# An antibody Fv against an Erythrobacteraceae lipoprotein

The target was a lipoprotein from Erythrobacteraceae, possibly a single domain of it.

Target sequence: MRIAILCAALVLTACGDTGEQARQPDVAEPSAPRAAERAATLEALGEADIRSARLEGELACTFRRENGQAPIFFGRGNVLDDAGAVAAVKYDGSVRRLAMEGRGGYDAMADGARFGGQGLTLTIDRAGDEPVAEEPQVAMESPIYPATLTFTGPGEARQSIDGLFECGP

Starting heavy (HC) and light (LC) chains, each numbered sequentially: VH: EVQLAESGGGLVQPGGSLRLSCAASGFSFSKQTMHWVRQVTGNGLEWVSTIYRSGITRYSDSVKGRFTVSRENAKNALFLQINGLRAGDTAVYYCARSGDDDFYYFDLWGRGTLVTVSS VL: DIQMTQSPSSLSASLGDRVTITCRASQTFFSFFNWYQQKPGKAPKLLIYGASSLQIGVPSRFSGSGSGTDFTLTISSLQPEDFATYYCQQVDLFGLWTFGQGTRLEIK

Co-folded model of the target and the binder:
């Protein structure tokens, strides 16, 4: 009784279809480009963002787009520690916690390293070993290096951001 | 319980030296960043020095070259060697901890030890 | 060098008053802001961290706010135990600590 009704309903639905099922060839065009257009970038980290990430480590690194701006990457690591450093970025409105690939803690991060987690991959590469003559933004006489941050978000093309990489005491 | 206790303060002549100590209990001292903060009577608080768990040290400009911070993790002890003392170094000296999770505030302070520099 | 300037330097108030103390940073370094209370002969005590978060055991009449260079500590209804000196503090991402000069709150 119920089975016959279900079968009849399915047949009627299929019969009533004027050919508009998943086969709407000319209609299905071009929703795809919006993903590339919406390609979010890394957002400025606020104080609450950094606190919520609960990063462990005695020393820190920041990446900023320009001197005097809030960081878009904040990492922490220990000296003389085999564990990898940890970092936070803000992407698509949420704070993402990343882990450094490999070992070496703060020192490896300060040389420039790769990070991954929560759908993101991220690499920081210093543009040489010569610091710039920018005024330190986080007090102390920490050197500032020109660097490139390269990252890939979920389902997005790789992005490269030029900026400043500062690590300290 | 969880506490910090400073000692080693006293009366000293200008140009003299003292060694301040801070005894820690009730927490994993070897994993903590530790600090010295001082307070001059009638003036505010002034950060003096930091020592990280790794032994890396930092100093305020006012004490750099005269003060040396150190730690003995096996004894749960923090030290401040204060040399070349001046009248401006007269203060209550506190040891402090910046939290178990390396948070950005001092969550535990000792009672302080008074250093008086007088002629 | 960053400087932290509190206003007022001293304040007389009565029980039940709403009290506001401000702290201004000389520069817009990315940093964390904290407030401490200190009673005579005692060590400072953390009240507020991260500009607005109350430390465990701090009464709800205390609140903090602000961002950038301007920060505020408010006591909504002053109690006898609130007469103390209050310090703001900034720390940068690399651990440089700077205190305000303090605000002494006295009984009127």
């Amino acid at each position: 009784m119920r089975i016959a009704i279900l079968c009849a309903a399915l047949v009627l639905t299929a019969c009533g279809d004027t050919g508009e099922q998943a086969r709407q060839p000319d209609v299905a065009e071009p929703s795809a480009p919006r993903a590339a257009e919406r390609a979010a970038t890394l957002e400025a980290l606020g104080e609450a963002d950094i606190r919520s990430a609960r990063l462990e480590g005695e020393l820190a690194c920041t990446f900023r787009r320009e001197n005097g701006q809030a960081p878009i990457f904040f990492g922490r690591g220990n000296v003389l520690d085999d564990a990898g450093a940890v970092a936070a970025v803000k992407y698509d409105g949420s704070v993402r916690r990343l882990a450094m690939e490999g070992r070496g803690g703060y020192d490896a991060m300060a040389d420039g390293a790769r990070f991954g987690g929560q759908g993101l991959t991220l690499t920081i590469d210093r543009a040489g070993d010569e610091p710039v003559a920018e005024e330190p933004q986080v007090a102390m006489e920490s050197p500032i290096y020109p660097a490139t941050l390269t990252f890939t978000g979920p389902g997005e093309a790789r992005q490269s951001i030029d900026g400043l990489f500062e690590c300290g005491p | 319980e969880v506490q910090l206790a400073e000692s080693g303060g006293g009366l000293v002549q200008p140009g003299g030296s003292l060694r301040l100590s801070c005894a820690a209990s009730g927490f994993s001292f070897s994993k903590q960043t530790m600090h010295w903060v001082r307070q001059v009577t009638g003036n505010g608080l002034e950060w003096v020095s930091t020592i990280y768990r790794s032994g890396i040290t930092r100093y305020s400009d006012s004490v750099k070259g005269r003060f040396t911070v150190s730690r003995e993790n096996a004894k749960n002890a923090l030290f401040l060697q204060i040399n070349g003392l001046r009248a401006g170094d007269t203060a209550v000296y506190y040891c402090a901890r910046s939290g178990d999770d390396d948070f950005y505030y001092f969550d535990l302070w000792g009672r302080g030890t008074l250093v008086t520099v007088s002629s | 060098d960053i400087q932290m300037t509190q206003s007022p330097s001293s304040l007389s108030a009565s029980l039940g008053d709403r009290v506001t103390i401000t702290c201004r940073a000389s520069q817009t370094f990315f940093s964390f802001f904290n407030w401490y209370q200190q009673k005579p002969g005692k060590a400072p005590k953390l009240l507020i961290y991260g500009a607005s978060s109350l430390q465990i055991g701090v009464p709800s009449r205390f609140s903090g706010s602000g961002s950038g260079t301007d920060f505020t500590l408010t006591i909504s209804s002053l109690q006898p135990e609130d007469f103390a000196t209050y310090y703001c503090q900034q720390v940068d991402l690399f651990g440089l600590w700077t205190f305000g000069q303090g605000t002494r709150l006295e009984i009127k």

All structures and effects described here are computed predictions, plausible but untested by experiment.

## HC CDR2 and LC CDR3

The first variant combined HC Ile56 to Ser, LC Asp92 to Thr, LC Leu93 to Ile and LC Trp97 to Arg. Ile56 had rested on target Val79, Asp92 on target Val138, and Leu93 on target Thr62, Pro71 and Phe74, while Trp97 had no stable contact. Benchmarked against the starting design, the first incumbent, this variant ranked lower for predicted binding. Thr92 added a hydrogen bond to the Val138 backbone, but Ser56 only grazed the target and Ile93 traded Pro71 for Val138. Poorer hydrophobic packing may have outweighed the new bond.

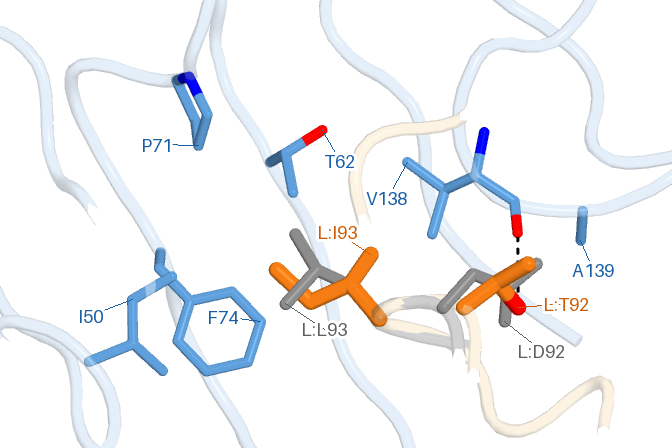
LC Leu93 to Ile and LC Asp92 to Thr near target Thr62, Pro71, Phe74 and Val138, with old side chains gray, new ones orange and target residues blue. Dashes in these pictures mark polar contacts in a single prediction; only those that persist from model to model count as bonds in the text.

HC Tyr52 to Glu, tried alone, replaced a ring that lay against target Glu58 and Leu59. The variant was predicted to associate less readily than the incumbent. Glu52 still met Glu58 but lost Leu59, so the likely cost was a lost aromatic surface and an acid placed beside another acid.

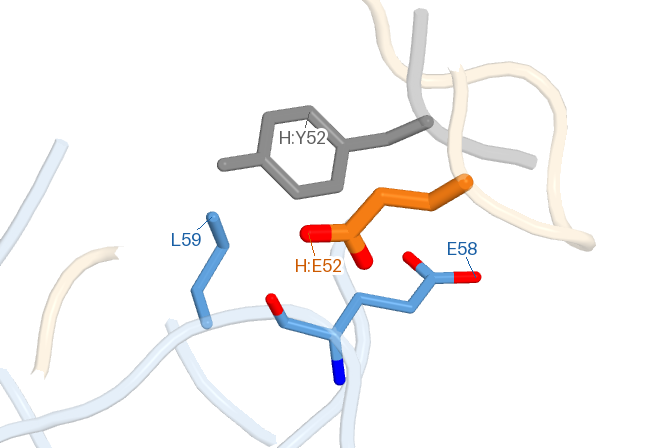
HC Tyr52 to Glu beside target Glu58 and Leu59.

## HC CDR3 and LC CDR1

HC Asp100 to Pro altered a CDR3 residue with no lasting hold on the target. Relative to the incumbent, it strengthened the predicted association and was carried forward. Pro100 made no lasting contact either, so contacts did not explain the gain. Proline restricts the backbone and may have steadied the loop.

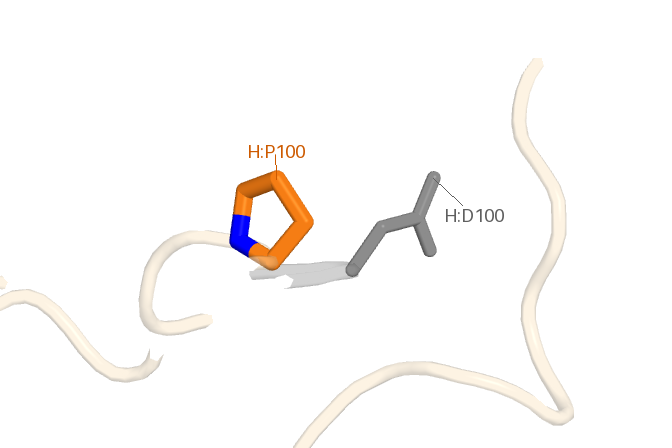
HC Asp100 to Pro, with no target residue near enough to be drawn.

Next came HC Asp102 to Lys, HC Phe103 to Arg, LC Phe29 to Arg and LC Leu96 to Phe. Asp102 had formed a salt bridge with target Arg76, and Phe103 had leaned on target Arg51. Neither LC residue had a steady partner. Bearing these replacements, the binder was expected to bind less strongly. Both new HC residues lost contact, Arg29 only brushed target Glu166, and Phe96 found no partner. Bringing positive charges toward the target's arginines was a plausible cause.

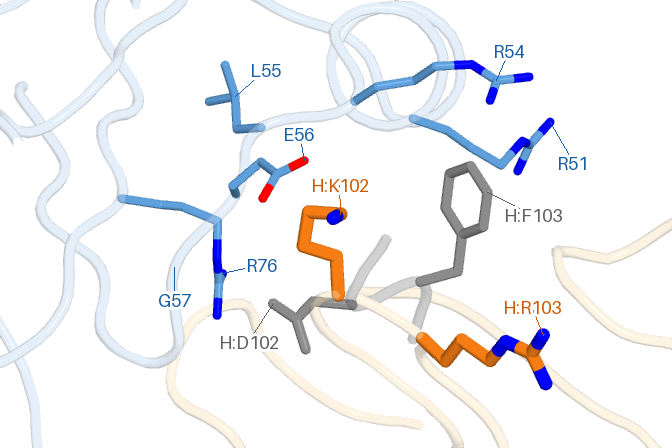
HC Phe103 to Arg and HC Asp102 to Lys near target Arg51, Arg54 and Arg76.

LC Phe32 to Tyr was paired with LC Leu96 to Asn. Phe32 had sat against Glu47 and Ile50 on a target helix, whereas Leu96 had no regular contact. This variant ranked below the incumbent for predicted binding. Tyr32 kept Glu47 but left Ile50, and Asn96 stayed unengaged. The added hydroxyl may have fitted poorly against the helix, although its effect was not isolated.

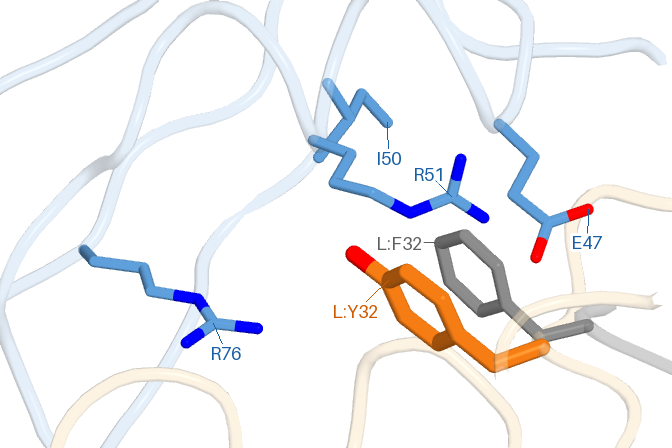
LC Phe32 to Tyr near target Glu47, Ile50 and Arg51.

## Around target Pro169 and Arg51

HC Arg58 to Lys and HC Phe103 to Ala changed residues that touched target Pro169 and Arg51, respectively. The modelled variant associated more readily than the incumbent and took its place. Lys58 stayed on Pro169, Ala103 made no steady contact, and the binder shifted its pose. HC Tyr52 now reached Pro169, HC Ser54 met target Val79, and HC Arg53 made a backbone hydrogen bond with target Glu58. HC Tyr104 gave up its hydrogen bond to target Arg76, and LC Tyr49 left Arg51. The smaller side chains may together have let HC CDR2 settle closer.

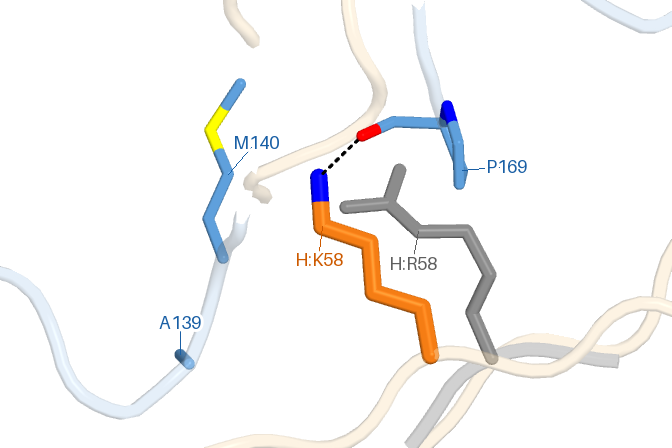
HC Arg58 to Lys near target Ala139, Met140 and Pro169.

LC Phe32 to Tyr returned, now with LC Ser53 to Trp. Phe32 still lay on target Glu47 and Ile50, and Ser53 only skimmed target Arg51. Relative to the incumbent, the pair weakened the predicted association. Trp53 settled against Arg51, but Tyr32 again lost Ile50. The repeat cast suspicion on tyrosine here, though both tests included another replacement.

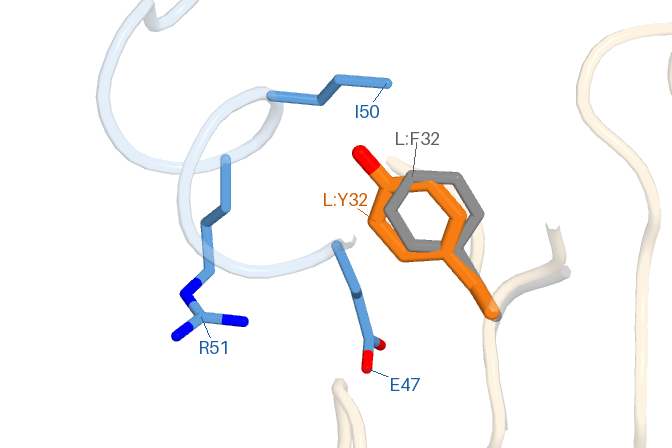
LC Phe32 to Tyr beside target Glu47, Ile50 and Arg51.

## The target's strands

The next variant carried HC Ser54 to Glu, HC Asp102 to Asn, LC Ser31 to Leu and LC Phe94 to Gly. Ser54 had hydrogen-bonded to target Glu58, Asp102 to target Gly57 and Arg76, and Ser31 had grazed target Glu47. Phe94 had covered target Ala60, Thr62 and Glu166 through Gly168. With these replacements, the binder was predicted to bind less strongly, and its pose moved. Leu31 found hydrophobic partners in target Ile50, Pro71 and Phe74, and Asn102 kept the backbone bond with Arg76. However, Glu54 put a like charge beside Glu58, and Gly94 scarcely reached the target. Repulsion and the missing ring probably both counted against it.

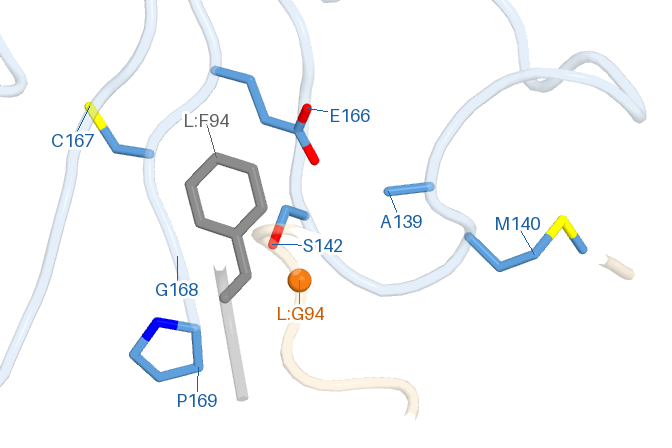
LC Phe94 to Gly near target Ser142, Glu166, Cys167, Gly168 and Pro169.

HC Ala103 to Pro revisited a position that no longer had a steady contact. Benchmarked against the incumbent, it ranked about equally for predicted binding and was not kept. Pro103 met target Arg76 and HC Asp101 gained a salt bridge with target Arg54, while HC Asp102 lost its hold on Gly57 and Arg76. The gains and losses seemingly cancelled.

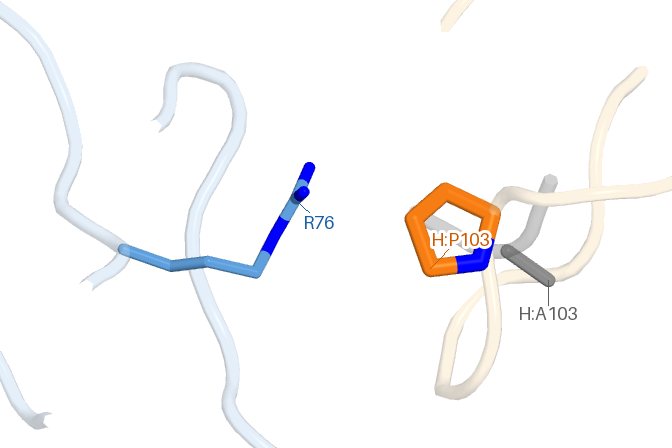
HC Ala103 to Pro beside target Arg76.

HC Lys58 to Ser came with HC Tyr104 to Asn. Lys58 had rested on target Pro169, and Tyr104 on target Phe74 and Arg76. This variant was predicted to associate far less readily than the incumbent. Ser58 still touched Pro169, but Asn104 lost both partners, and HC Asp102 let go of Gly57 and Arg76. Removing the ring was the likelier cause, since an aromatic face can lie against both phenylalanine and arginine, though the shorter residue at 58 may have contributed.

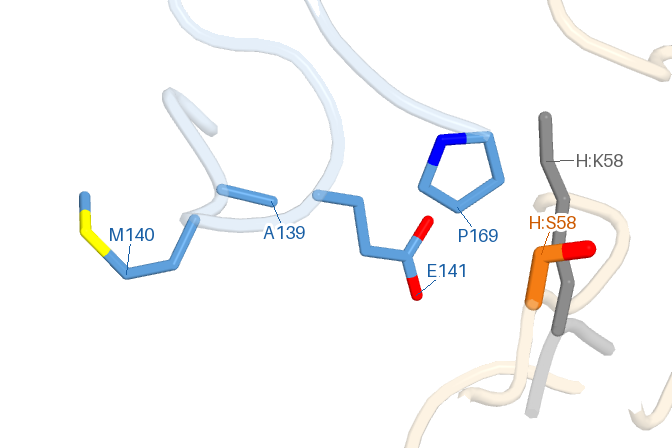
HC Lys58 to Ser near target Met140, Glu141 and Pro169.

HC Tyr104 to Phe was combined with LC Phe33 to Tyr, LC Asp92 to Val and LC Leu96 to Pro. Only Tyr104 had steady partners, target Phe74 and Arg76. Relative to the incumbent, the set strengthened the predicted association, and all four were carried forward. Phe104 kept both partners, suggesting that the hydroxyl was dispensable. Val92 and LC Ile2 met target Val138, Pro96 brushed target Ala139, and Tyr33 made no stable contact. Elsewhere, HC Asp101 formed a salt bridge with target Arg54 and LC Ser53 hydrogen-bonded to target Arg51. A more hydrophobic setting for Val138 may have helped, but no replacement could be credited alone. LC Phe32 lost target Ile50 here too, so that contact was evidently not essential.

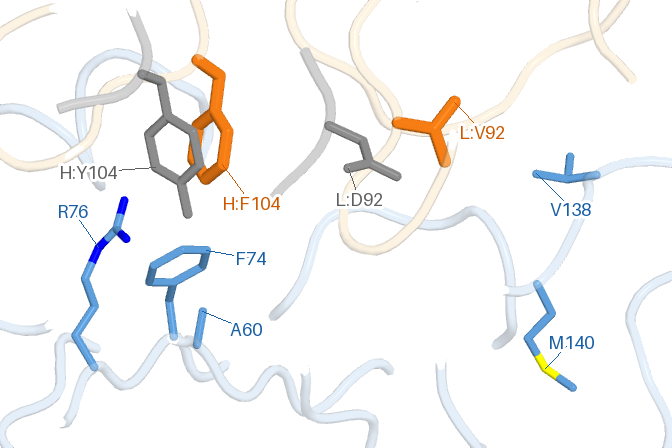
HC Tyr104 to Phe and LC Asp92 to Val near target Phe74, Arg76 and Val138.

## The target's helix and nearby loops

LC Phe29 to Ile, Gly50 to Ser, Ser53 to Tyr and Gly95 to Leu were tried together. Phe29 had lain against target Gly68 and Val138, and Ser53 had hydrogen-bonded to target Arg51. Gly50 and Gly95 had only grazed target Glu47 and Ala139, respectively. Bearing these replacements, the binder was expected to bind less strongly. In a shifted pose, Ser50 hydrogen-bonded to Glu47, Tyr53 met target Ala48, and Leu95 formed a backbone bond with target Pro169. Ile29 lost contact, and HC Ile56 and Lys58 lost interactions with Pro169. Side chains added at the glycines may have nudged the binder out of a better fit.

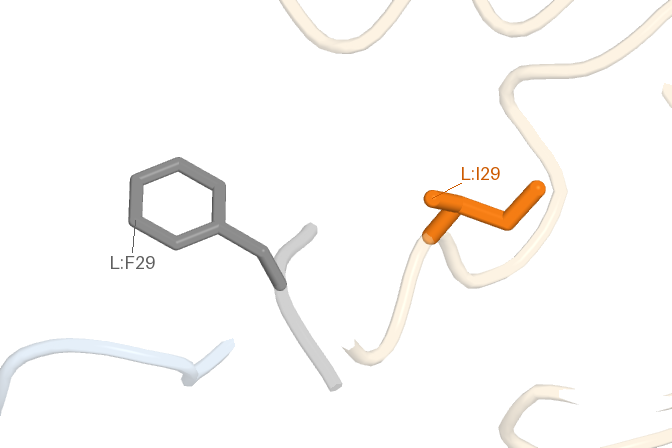
LC Phe29 to Ile, with the old binder laid onto the new pose and no target residue near enough to be drawn.

LC Tyr49 to Asp changed a framework residue that leaned on target Arg51. It ranked about level with the incumbent for predicted binding and was not adopted. Asp49 formed a salt bridge with Arg51, while HC Asp101 came near the like charge of target Glu56. The ion pair was apparently worth about as much as the ring it replaced, perhaps because separating charged groups from water is costly.

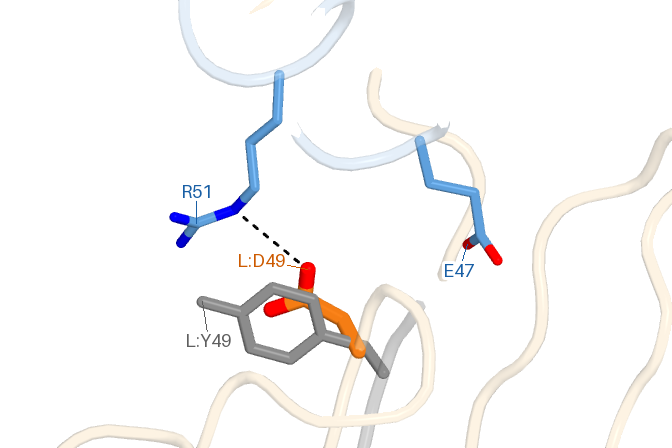
LC Tyr49 to Asp near target Glu47 and Arg51.

HC Asp102 to Arg reversed the charge of a residue that made a backbone hydrogen bond with target Arg76. The variant was predicted to associate less readily than the incumbent. Arg102 kept that bond and reached target Gly57 and Glu58, but HC Phe104 lost target Phe74 and LC Phe29 lost target Gly68. Lys and Asn here had also appeared in lower-ranked variants, suggesting that an acid best suited the neighborhood of Arg76.

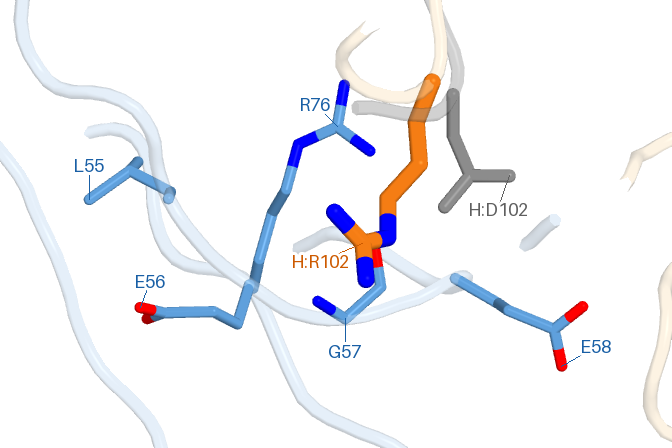
HC Asp102 to Arg near target Gly57, Glu58 and Arg76.

LC Phe30 to His was paired with LC Gly95 to Gln. Phe30 had nestled among target Gly46, Ile50 and Gln69 through Pro71, with a backbone bond to Gly68, while Gly95 had skimmed target Ala139. Relative to the incumbent, the pair weakened the predicted association. His30 retained only Pro71, and Gln95 just brushed target Gln137 and Val138. The smaller, more polar histidine probably filled this largely nonpolar site poorly.

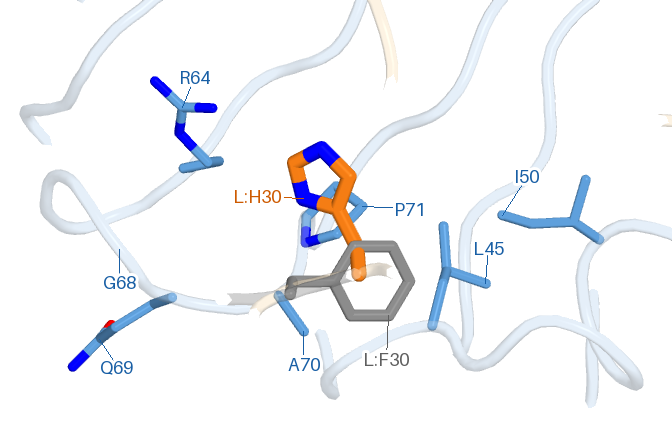
LC Phe30 to His near target Ile50, Gly68, Gln69, Ala70 and Pro71.

## The whole interface

The best design carried HC Asp100 to Pro, Arg58 to Lys, Phe103 to Ala and Tyr104 to Phe, with LC Phe33 to Tyr, Asp92 to Val and Leu96 to Pro. It ranked far above the start for predicted binding, and its interface was modelled with confidence.

Final sequences: VH: EVQLAESGGGLVQPGGSLRLSCAASGFSFSKQTMHWVRQVTGNGLEWVSTIYRSGITKYSDSVKGRFTVSRENAKNALFLQINGLRAGDTAVYYCARSGPDDAFYFDLWGRGTLVTVSS VL: DIQMTQSPSSLSASLGDRVTITCRASQTFFSFYNWYQQKPGKAPKLLIYGASSLQIGVPSRFSGSGSGTDFTLTISSLQPEDFATYYCQQVVLFGPWTFGQGTRLEIK

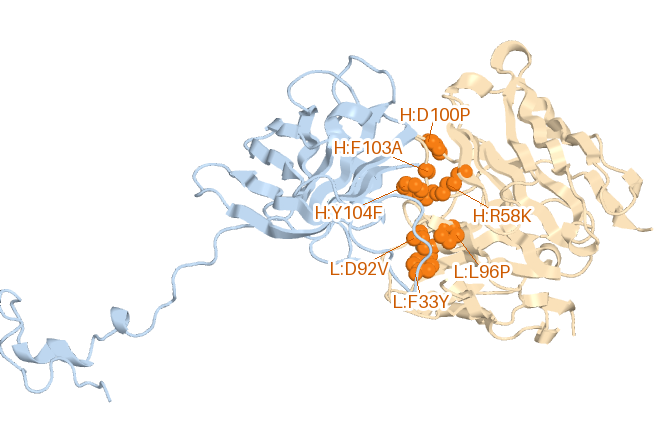
The final complex, with the target pale blue, the binder pale orange and side chains that differ from the start as orange spheres.

## What this target wants

The predictions favored aromatic residues at the main contact sites: HC Tyr52 on target Glu58, Leu59 and Pro169; HC Phe104 on target Phe74 and Arg76; LC Phe30 between target Ile50 and Pro71; and LC Phe94 across target Ala60, Thr62 and Cys167. Only Tyr52 was tested alone. Hydrophobic LC Phe29 and Val92 near target Val138, with LC Leu93 on Phe74, appeared to support them.

Among polar contacts, the predictions favored a small hydrogen-bonding residue at HC 54 facing target Glu58, and acids at HC 101 and 102 near target Arg54 and Arg76. LC 49 accepted either Tyr or Asp beside target Arg51. Away from direct contact, proline was favored at HC 100, and a compact residue suited HC 103.

The predictions argued against acids at HC 52 or 54, positive charge at HC 102, and exchanging the main rings for small or polar residues. Less firmly, they disfavored tyrosine at LC 32 and larger residues in place of LC Gly95.